Engineering an Antibody Fv Against NrdH-Redoxin

The target is NrdH-redoxin from Bacillota, a small redox protein of the thioredoxin fold.

Target sequence: MAHKVEVYVQPGCADCRQAEEFLRELGIPFESYDVTADPEAYDRLVNRYESRVTATVVIDGQVFRGFGRNREAIARALQD

Starting Fv: VH: QVQLVQSGAEVKKPGASVKLSCKASGFTSNAFAFSWVRQAPGQGLEWMGEIDPEDGVTNYAQKFQGRVTITADTSTSTAYMELSSLRSEDTAVYYCARTPSSLNDPDPMSFSTELKSWGQGTLVTVSS VL: DIQMTQSPSSLSASVGDKVTITCHASQGISFLLAWYQQKPGKAPKPLIYAASSLHSGVPSRFSGGGSGADYTLTISSLQPEDFATYYCQQTLEVPMTFGQGTKVEIK

The site combines a helical face around Tyr42 and Val46 with the loop from Glu50 to Ala55, flanked by Gln10 to Asp15, Val35 to Pro39, Arg65 and Arg69. Binder residues carry H: (heavy chain) or L: (light chain), target residues have no prefix, and numbering is sequential along each chain. Nothing here is measured; all structures and outcomes are computed. Each step modifies the reference, meaning the best design so far.

1. Consider H:P100I/H:L103N/L:S30V. In the starting design, H:Pro100 rests against Val46, Glu50, Ser51 and Arg52, H:Leu103 touches Arg69, and L:Ser30 hydrogen-bonds to the Thr36 backbone. Predicted affinity falls sharply. The variant cannot be placed reliably on the target. Losing proline's rigidity or serine's hydroxyl could be responsible, but the effects cannot be separated.

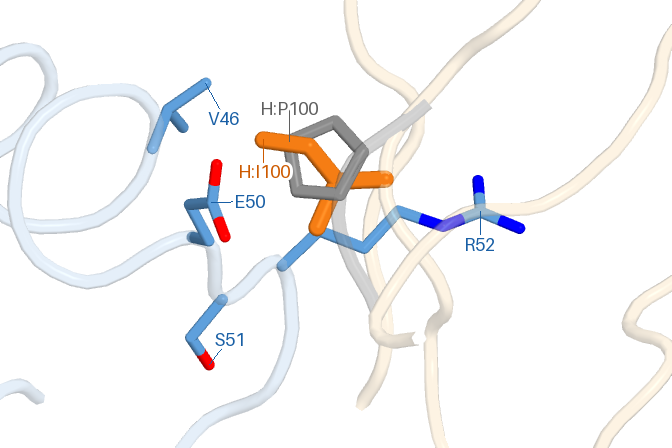
H:P100I beside Val46, Glu50, Ser51 and Arg52, with the old side chain gray, the new one orange and target residues blue. Here and below, any dashes link polar atoms that lie close in one sampled model; the text counts only contacts that most of the models share.

2. H:T99S/L:F31Y alters a hydrogen-bond partner of Arg52 and a ring that covers Thr36 to Pro39 and Tyr42. The pair is likely a major setback. No dependable complex emerges, so contacts cannot explain why removing a methyl group and adding a hydroxyl cost so much.

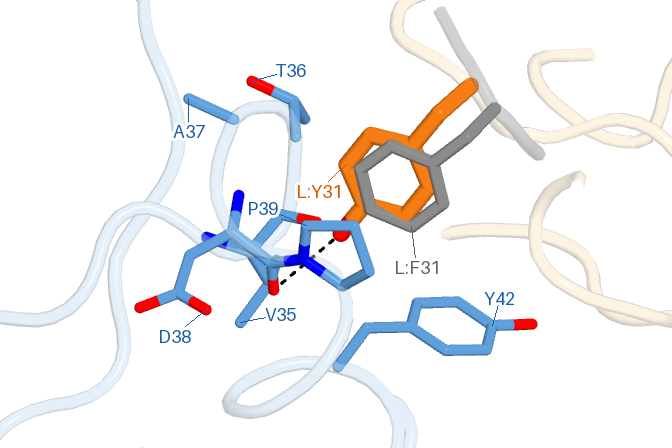
L:F31Y beside Val35 to Pro39 and Tyr42.

3. H:T99S/H:P100A changes the threonine bonded to Arg52 and the proline lying against Val46 and Glu50 to Arg52. The variant is dropped, with much weaker predicted binding. Serine keeps the hydrogen bond, but alanine no longer reaches Val46, and a new salt bridge from H:Lys116 to Glu50 does not compensate. The proline ring may both fill space and brace CDR-H3, although H:T99S, shared with step 2, is also suspect.

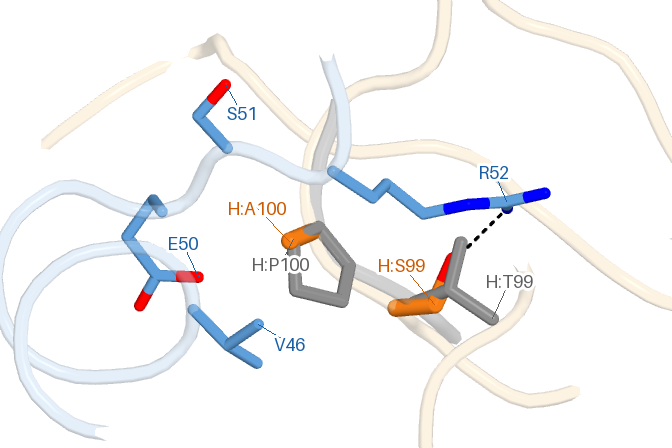
H:T99S/H:P100A beside Val46, Glu50, Ser51 and Arg52.

4. H:S101A/L:T91S changes a serine whose backbone pairs with Glu50 and Arg52, and a threonine that grazes Tyr42. The variant shows essentially unchanged predicted binding and is not adopted. H:Ala101 preserves the pairing and touches Arg65, while L:Ser91 remains peripheral. The H:Ser101 hydroxyl appears dispensable, presumably because the main chain makes the bonds.

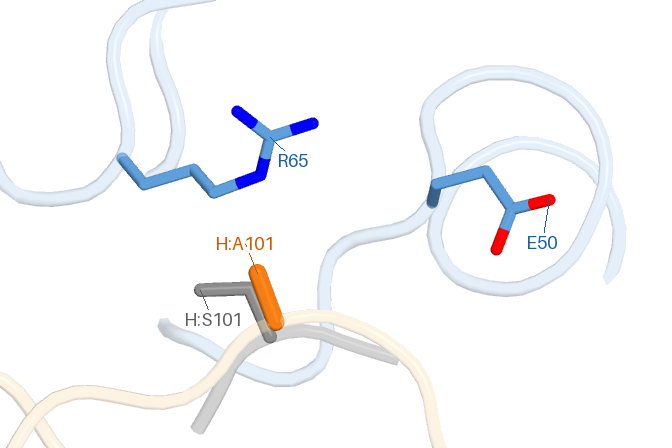
H:S101A beside Glu50 and Arg65.

5. Consider H:E114D/L:T91R, where the glutamate hydrogen-bonds to Tyr42 and the threonine brushes the same residue. Computed affinity is greatly lowered, and the binding geometry becomes uncertain. Aspartate may be too short to reach the tyrosine, or the bulky arginine may crowd it.

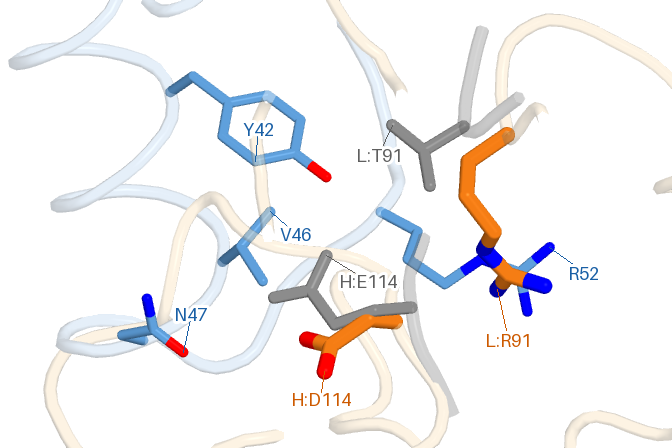
H:E114D/L:T91R laid onto the earlier design's pose, with Tyr42, Val46, Asn47 and Arg52.

6. H:D107R/L:F31V/L:L32I replaces an aspartate close to the like-charged Asp15, the ring over Thr36 to Pro39 and Tyr42, and a leucine touching Thr36 and Tyr42. This is likely a severe setback, and no trustworthy arrangement is found. Reversing the charge should in principle suit Asp15, but any benefit may be outweighed by lost aromatic packing in CDR-L1.

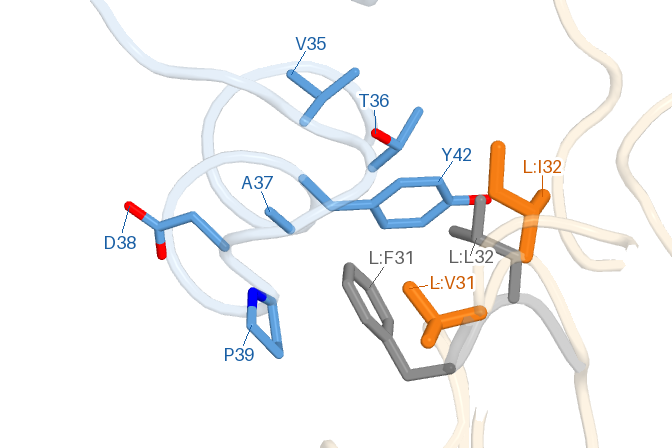
L:F31V/L:L32I beside Val35 to Pro39 and Tyr42.

7. H:R98S/H:S101Q changes the arginine salt-bridged to Glu50 and the serine paired with the backbone of Glu50 and Arg52. The variant is discarded, as it is predicted to bind far worse. Its contacts cannot be assigned with confidence. Removal of the salt bridge is a plausible cause, though glutamine may contribute.

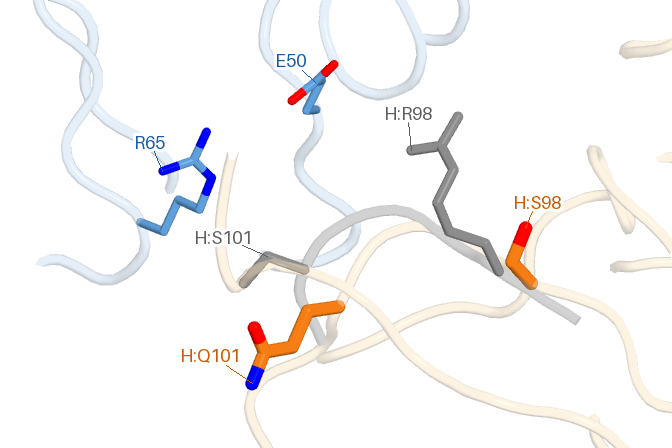
H:R98S/H:S101Q beside Glu50 and Arg65.

8. H:T99E/H:S101D puts acids in place of the threonine bonded to Arg52 and the serine bonded to Glu50 and Arg52. The variant shows greatly reduced predicted binding, with no well-defined placement. Although Arg52 is positive, the new carboxylates may repel Glu50 and each other. The starting design remains the reference.

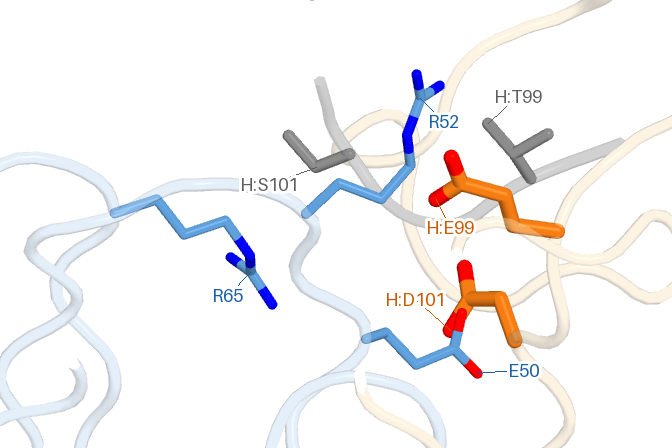
H:T99E/H:S101D laid onto the earlier design's pose, with Glu50, Arg52 and Arg65.

9. Consider H:P108T/L:S53K. The proline touches Asp15 and Gly66, whereas the serine has no lasting target contact. Predicted affinity is raised, and this variant becomes the reference. H:Thr108 meets Asp15, Val53 and Thr54, and L:Lys53 forms a salt bridge with Glu40. Nearby, H:Asp107 exchanges its repulsive approach to Asp15 for a backbone hydrogen bond. Both a better-seated loop and the added charge pair could contribute.

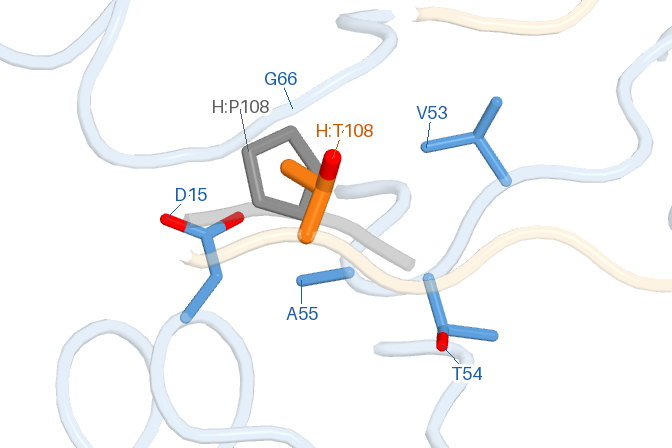
H:P108T beside Asp15, Val53, Thr54, Ala55 and Gly66.

10. H:M109I/L:L32F changes a methionine that touches Gln10, Gly12 and Cys13 while pairing with the Thr54 backbone, and a leucine now touching only Tyr42. The pair is likely an improvement and is carried forward. H:Ile109 gives up Gly12 but gains further hydrogen bonding to Thr54 through its backbone, and L:Phe32 spans Thr36 and Tyr42. The branched isoleucine may steady an extended main chain, while the ring may fill more of the light-chain interface.

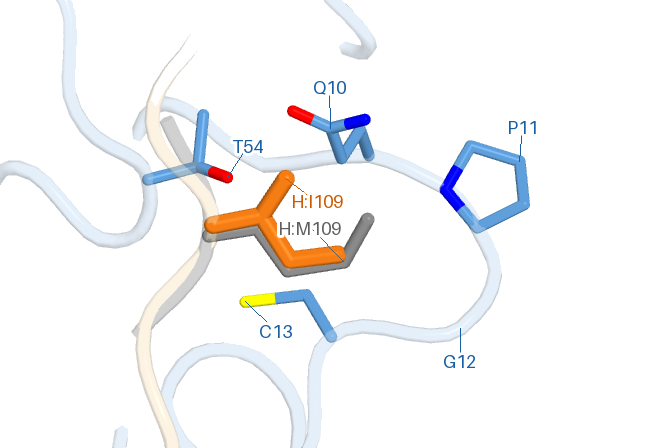
H:M109I beside Gln10 to Cys13 and Thr54.

11. H:E50I/H:F111G changes a glutamate salt-bridged to Arg52 and a phenylalanine nestled among Tyr42, Leu45, Val46 and Arg52, its backbone also bonded to Arg52. The variant is dropped, with far weaker predicted binding. Neither new residue holds a target contact, the binder shifts, and the bridge from H:Arg98 to Glu50 disappears. Removing a charge pair and a hydrophobic anchor together probably unseats the Fv.

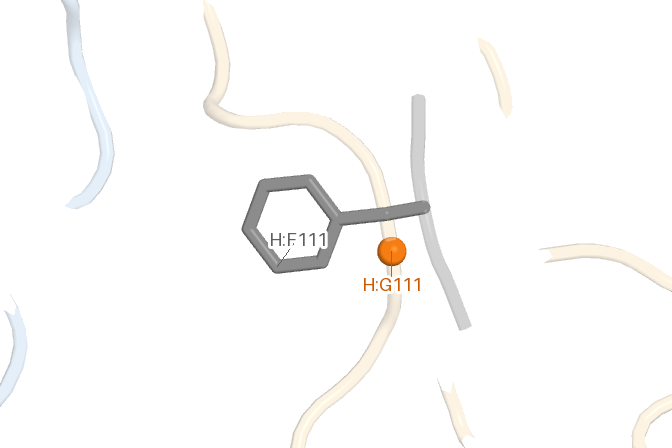
H:F111G with the old binder laid onto the new pose and no target residue close enough to draw.

12. H:S101W/H:L103Q replaces the serine paired with Glu50 and Arg52 and a leucine now touching Val53 and Arg69. The variant shows about the same predicted binding, so the reference stands. Tryptophan retains the backbone bonds and reaches Val53, Arg65 and Arg69; glutamine hydrogen-bonds to Arg69 but leaves Val53. Taken with step 4, this suggests that H:101 tolerates very different sizes, and that extra contacts need not yield a net gain.

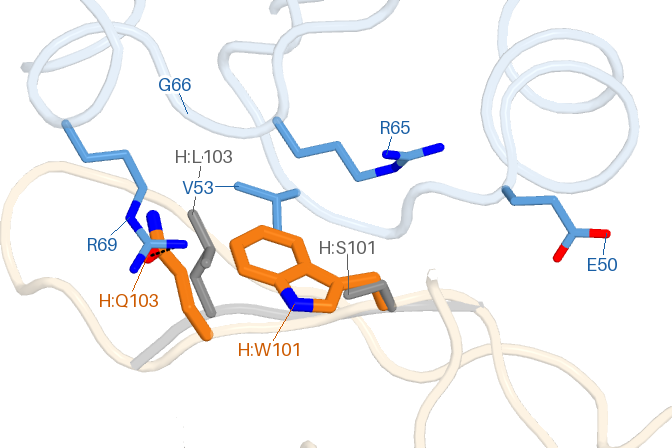
H:S101W/H:L103Q beside Glu50, Val53, Arg65 and Arg69.

13. Consider H:S101D/H:L103D/L:F32K, which changes the same heavy-chain partners of Glu50, Arg52, Val53 and Arg69, plus the ring against Thr36 and Tyr42. Relative to the reference, predicted affinity is lowered. H:Asp103 forms a salt bridge with Arg69, but H:Asp101 loses the backbone bond to Glu50 and L:Lys32 loses Thr36. As in step 8, an acid at H:101 may be repelled by Glu50, though the missing ring could also matter.

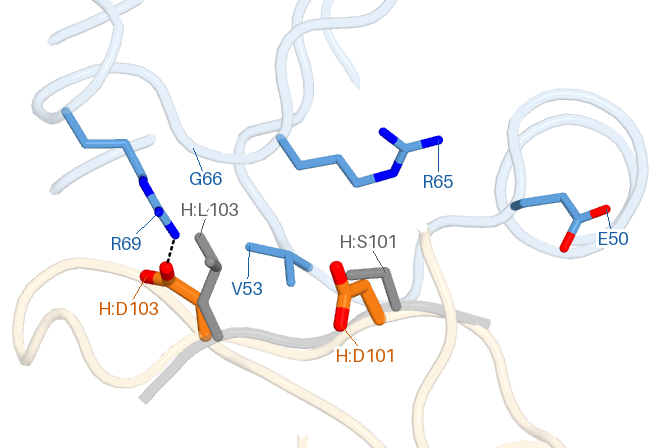
H:S101D/H:L103D beside Glu50, Val53, Arg65 and Arg69.

14. In H:L103I/H:N104S/H:D107N, the original leucine touches Val53 and Arg69, and the asparagine has no stable partner. The aspartate lies against Ala14 and Asp15, bonding to the Asp15 backbone and to Gln18. The combination is likely an improvement and becomes the reference. H:Ile103 keeps Arg69, H:Ser104 skims it, and H:Asn107 retains the Ala14 and Asp15 contacts without the Gln18 bond. A neutral amide plausibly suits the acidic Asp15 better, but its contribution is not isolated.

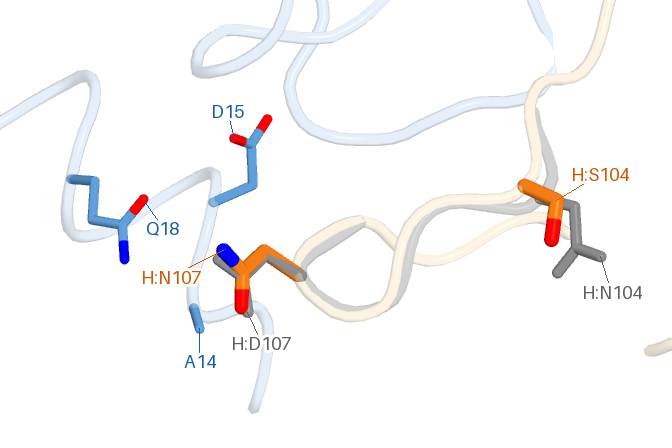
H:N104S/H:D107N with Ala14, Asp15 and Gln18.

15. H:A31N/H:T108A changes an alanine at the fringe of Glu50 and Arg65 and the threonine against Asp15, Val53 and Thr54. The variant is set aside, being predicted to bind worse. H:Asn31 stays marginal, H:Ala108 retains only Asp15, and H:Arg98 loses its bridge to Glu50. Alanine, like the earlier proline, misses Val53 and Thr54, suggesting that threonine offers more than relief from proline's rigidity.

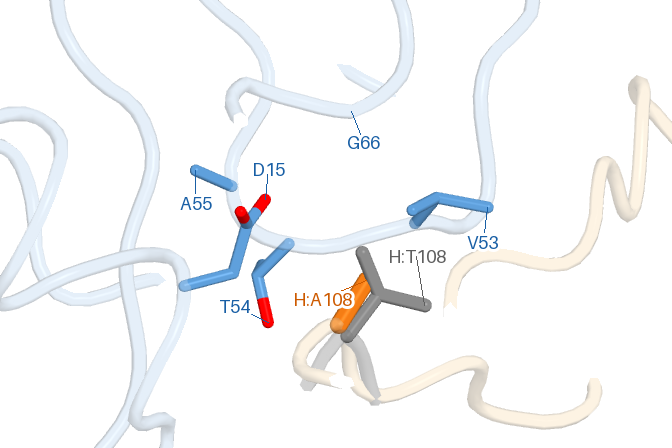
H:T108A beside Asp15, Val53, Thr54, Ala55 and Gly66.

16. H:E50Y/H:D105E replaces the salt-bridge partner of Arg52 and an aspartate in glancing contact with Arg69. The variant shows reduced predicted binding. H:Glu105 now lies against Arg69 and bonds to its backbone, but H:Tyr50 scarcely reaches Arg52, and the bond from H:Thr99 to Arg52 is lost. The peripheral gain probably cannot repay the central charge pair, which step 11 also removes.

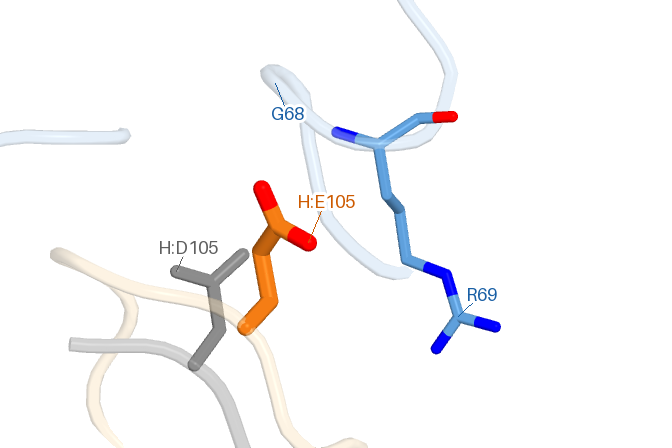
H:D105E beside Gly68 and Arg69.

17. Consider H:I109Y/L:S30Q. The isoleucine touches Gln10 and Cys13 and bonds through its backbone to Thr54; the serine bonds to the Thr36 backbone. Computed affinity is sharply lowered. H:Tyr109 gains a hydrogen bond to Gly12 but loses part of the Thr54 bonding, H:Ser101 parts from Glu50, and L:Gln30 only grazes Thr36. The large ring may displace CDR-H3, and glutamine may be too long to replace serine.

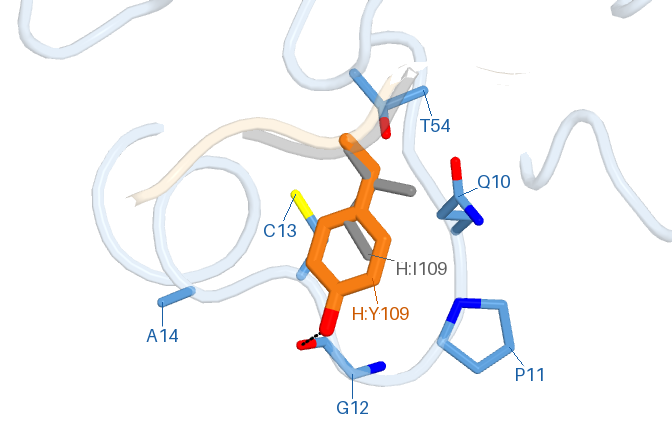
H:I109Y beside Gln10 to Ala14 and Thr54.

18. H:T113E/L:A50L enlarges a threonine touching Arg52 and an alanine touching Tyr42. The pair is likely a large setback. H:Glu113 bonds to Tyr42 and meets Val46 instead of Arg52, while L:Leu50 reaches Tyr42 and Asp43. Meanwhile H:Pro100 loses Val46, L:Ser30 its Thr36 bond and L:Phe31 its Ala37 contact. The added bulk may wedge neighboring residues away from the target.

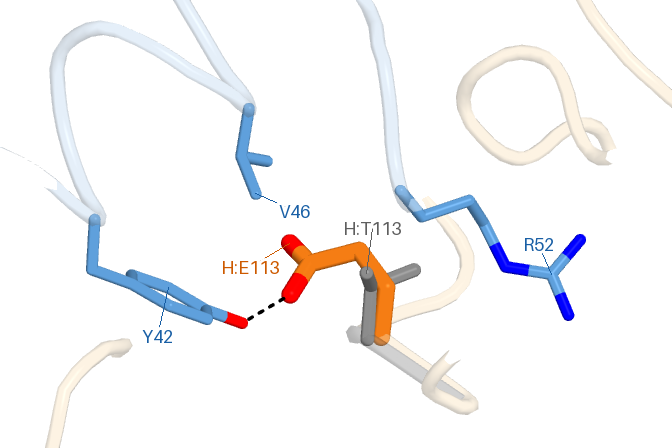
H:T113E beside Tyr42, Val46 and Arg52.

The best design is that of step 14, carrying H:L103I/H:N104S/H:D107N/H:P108T/H:M109I and L:L32F/L:S53K. It is predicted to bind far better than the start, with a confidently modelled interface.

Final Fv: VH: QVQLVQSGAEVKKPGASVKLSCKASGFTSNAFAFSWVRQAPGQGLEWMGEIDPEDGVTNYAQKFQGRVTITADTSTSTAYMELSSLRSEDTAVYYCARTPSSISDPNTISFSTELKSWGQGTLVTVSS VL: DIQMTQSPSSLSASVGDKVTITCHASQGISFFLAWYQQKPGKAPKPLIYAASKLHSGVPSRFSGGGSGADYTLTISSLQPEDFATYYCQQTLEVPMTFGQGTKVEIK

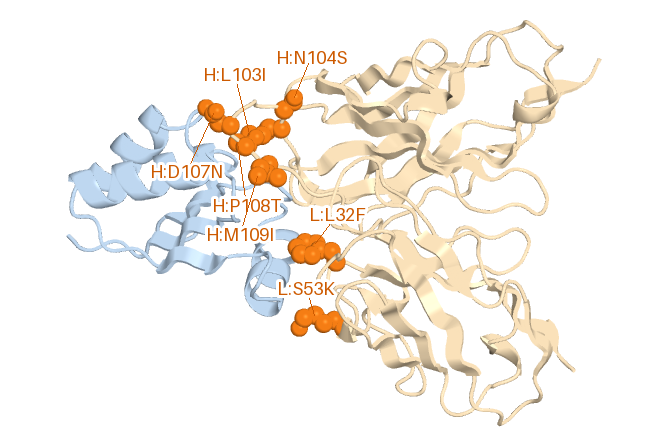
The final complex, with the target pale blue, the binder pale orange and side chains that differ from the start as orange spheres.

The predictions favor a binder whose CDR-H3 pairs with the target's backbone, through H:Ser101 at Glu50 and Arg52, H:Phe111 at Arg52, H:Ile109 at Thr54 and H:Asn107 at Asp15. Complementary charges support this arrangement: H:Glu50 faces Arg52, H:Arg98 faces Glu50, and L:Lys53 faces Glu40. Around Tyr42, the favored design has aromatic rings at H:111, L:31 and L:32 and a hydrogen-bonding glutamate at H:114. It retains H:Thr99, H:Pro100 and L:Ser30, with a neutral amide at H:107 and compact, branched side chains at H:108 and H:109.

Because the substitutions come in groups, individual preferences remain inferences. With that caution, the predictions argue against acids at H:101, which otherwise appears to accept small or large side chains, and against added bulk at H:109, H:113, L:50 and L:91. They also disfavor giving up the central salt bridges or aromatic packing in exchange for new contacts at the rim.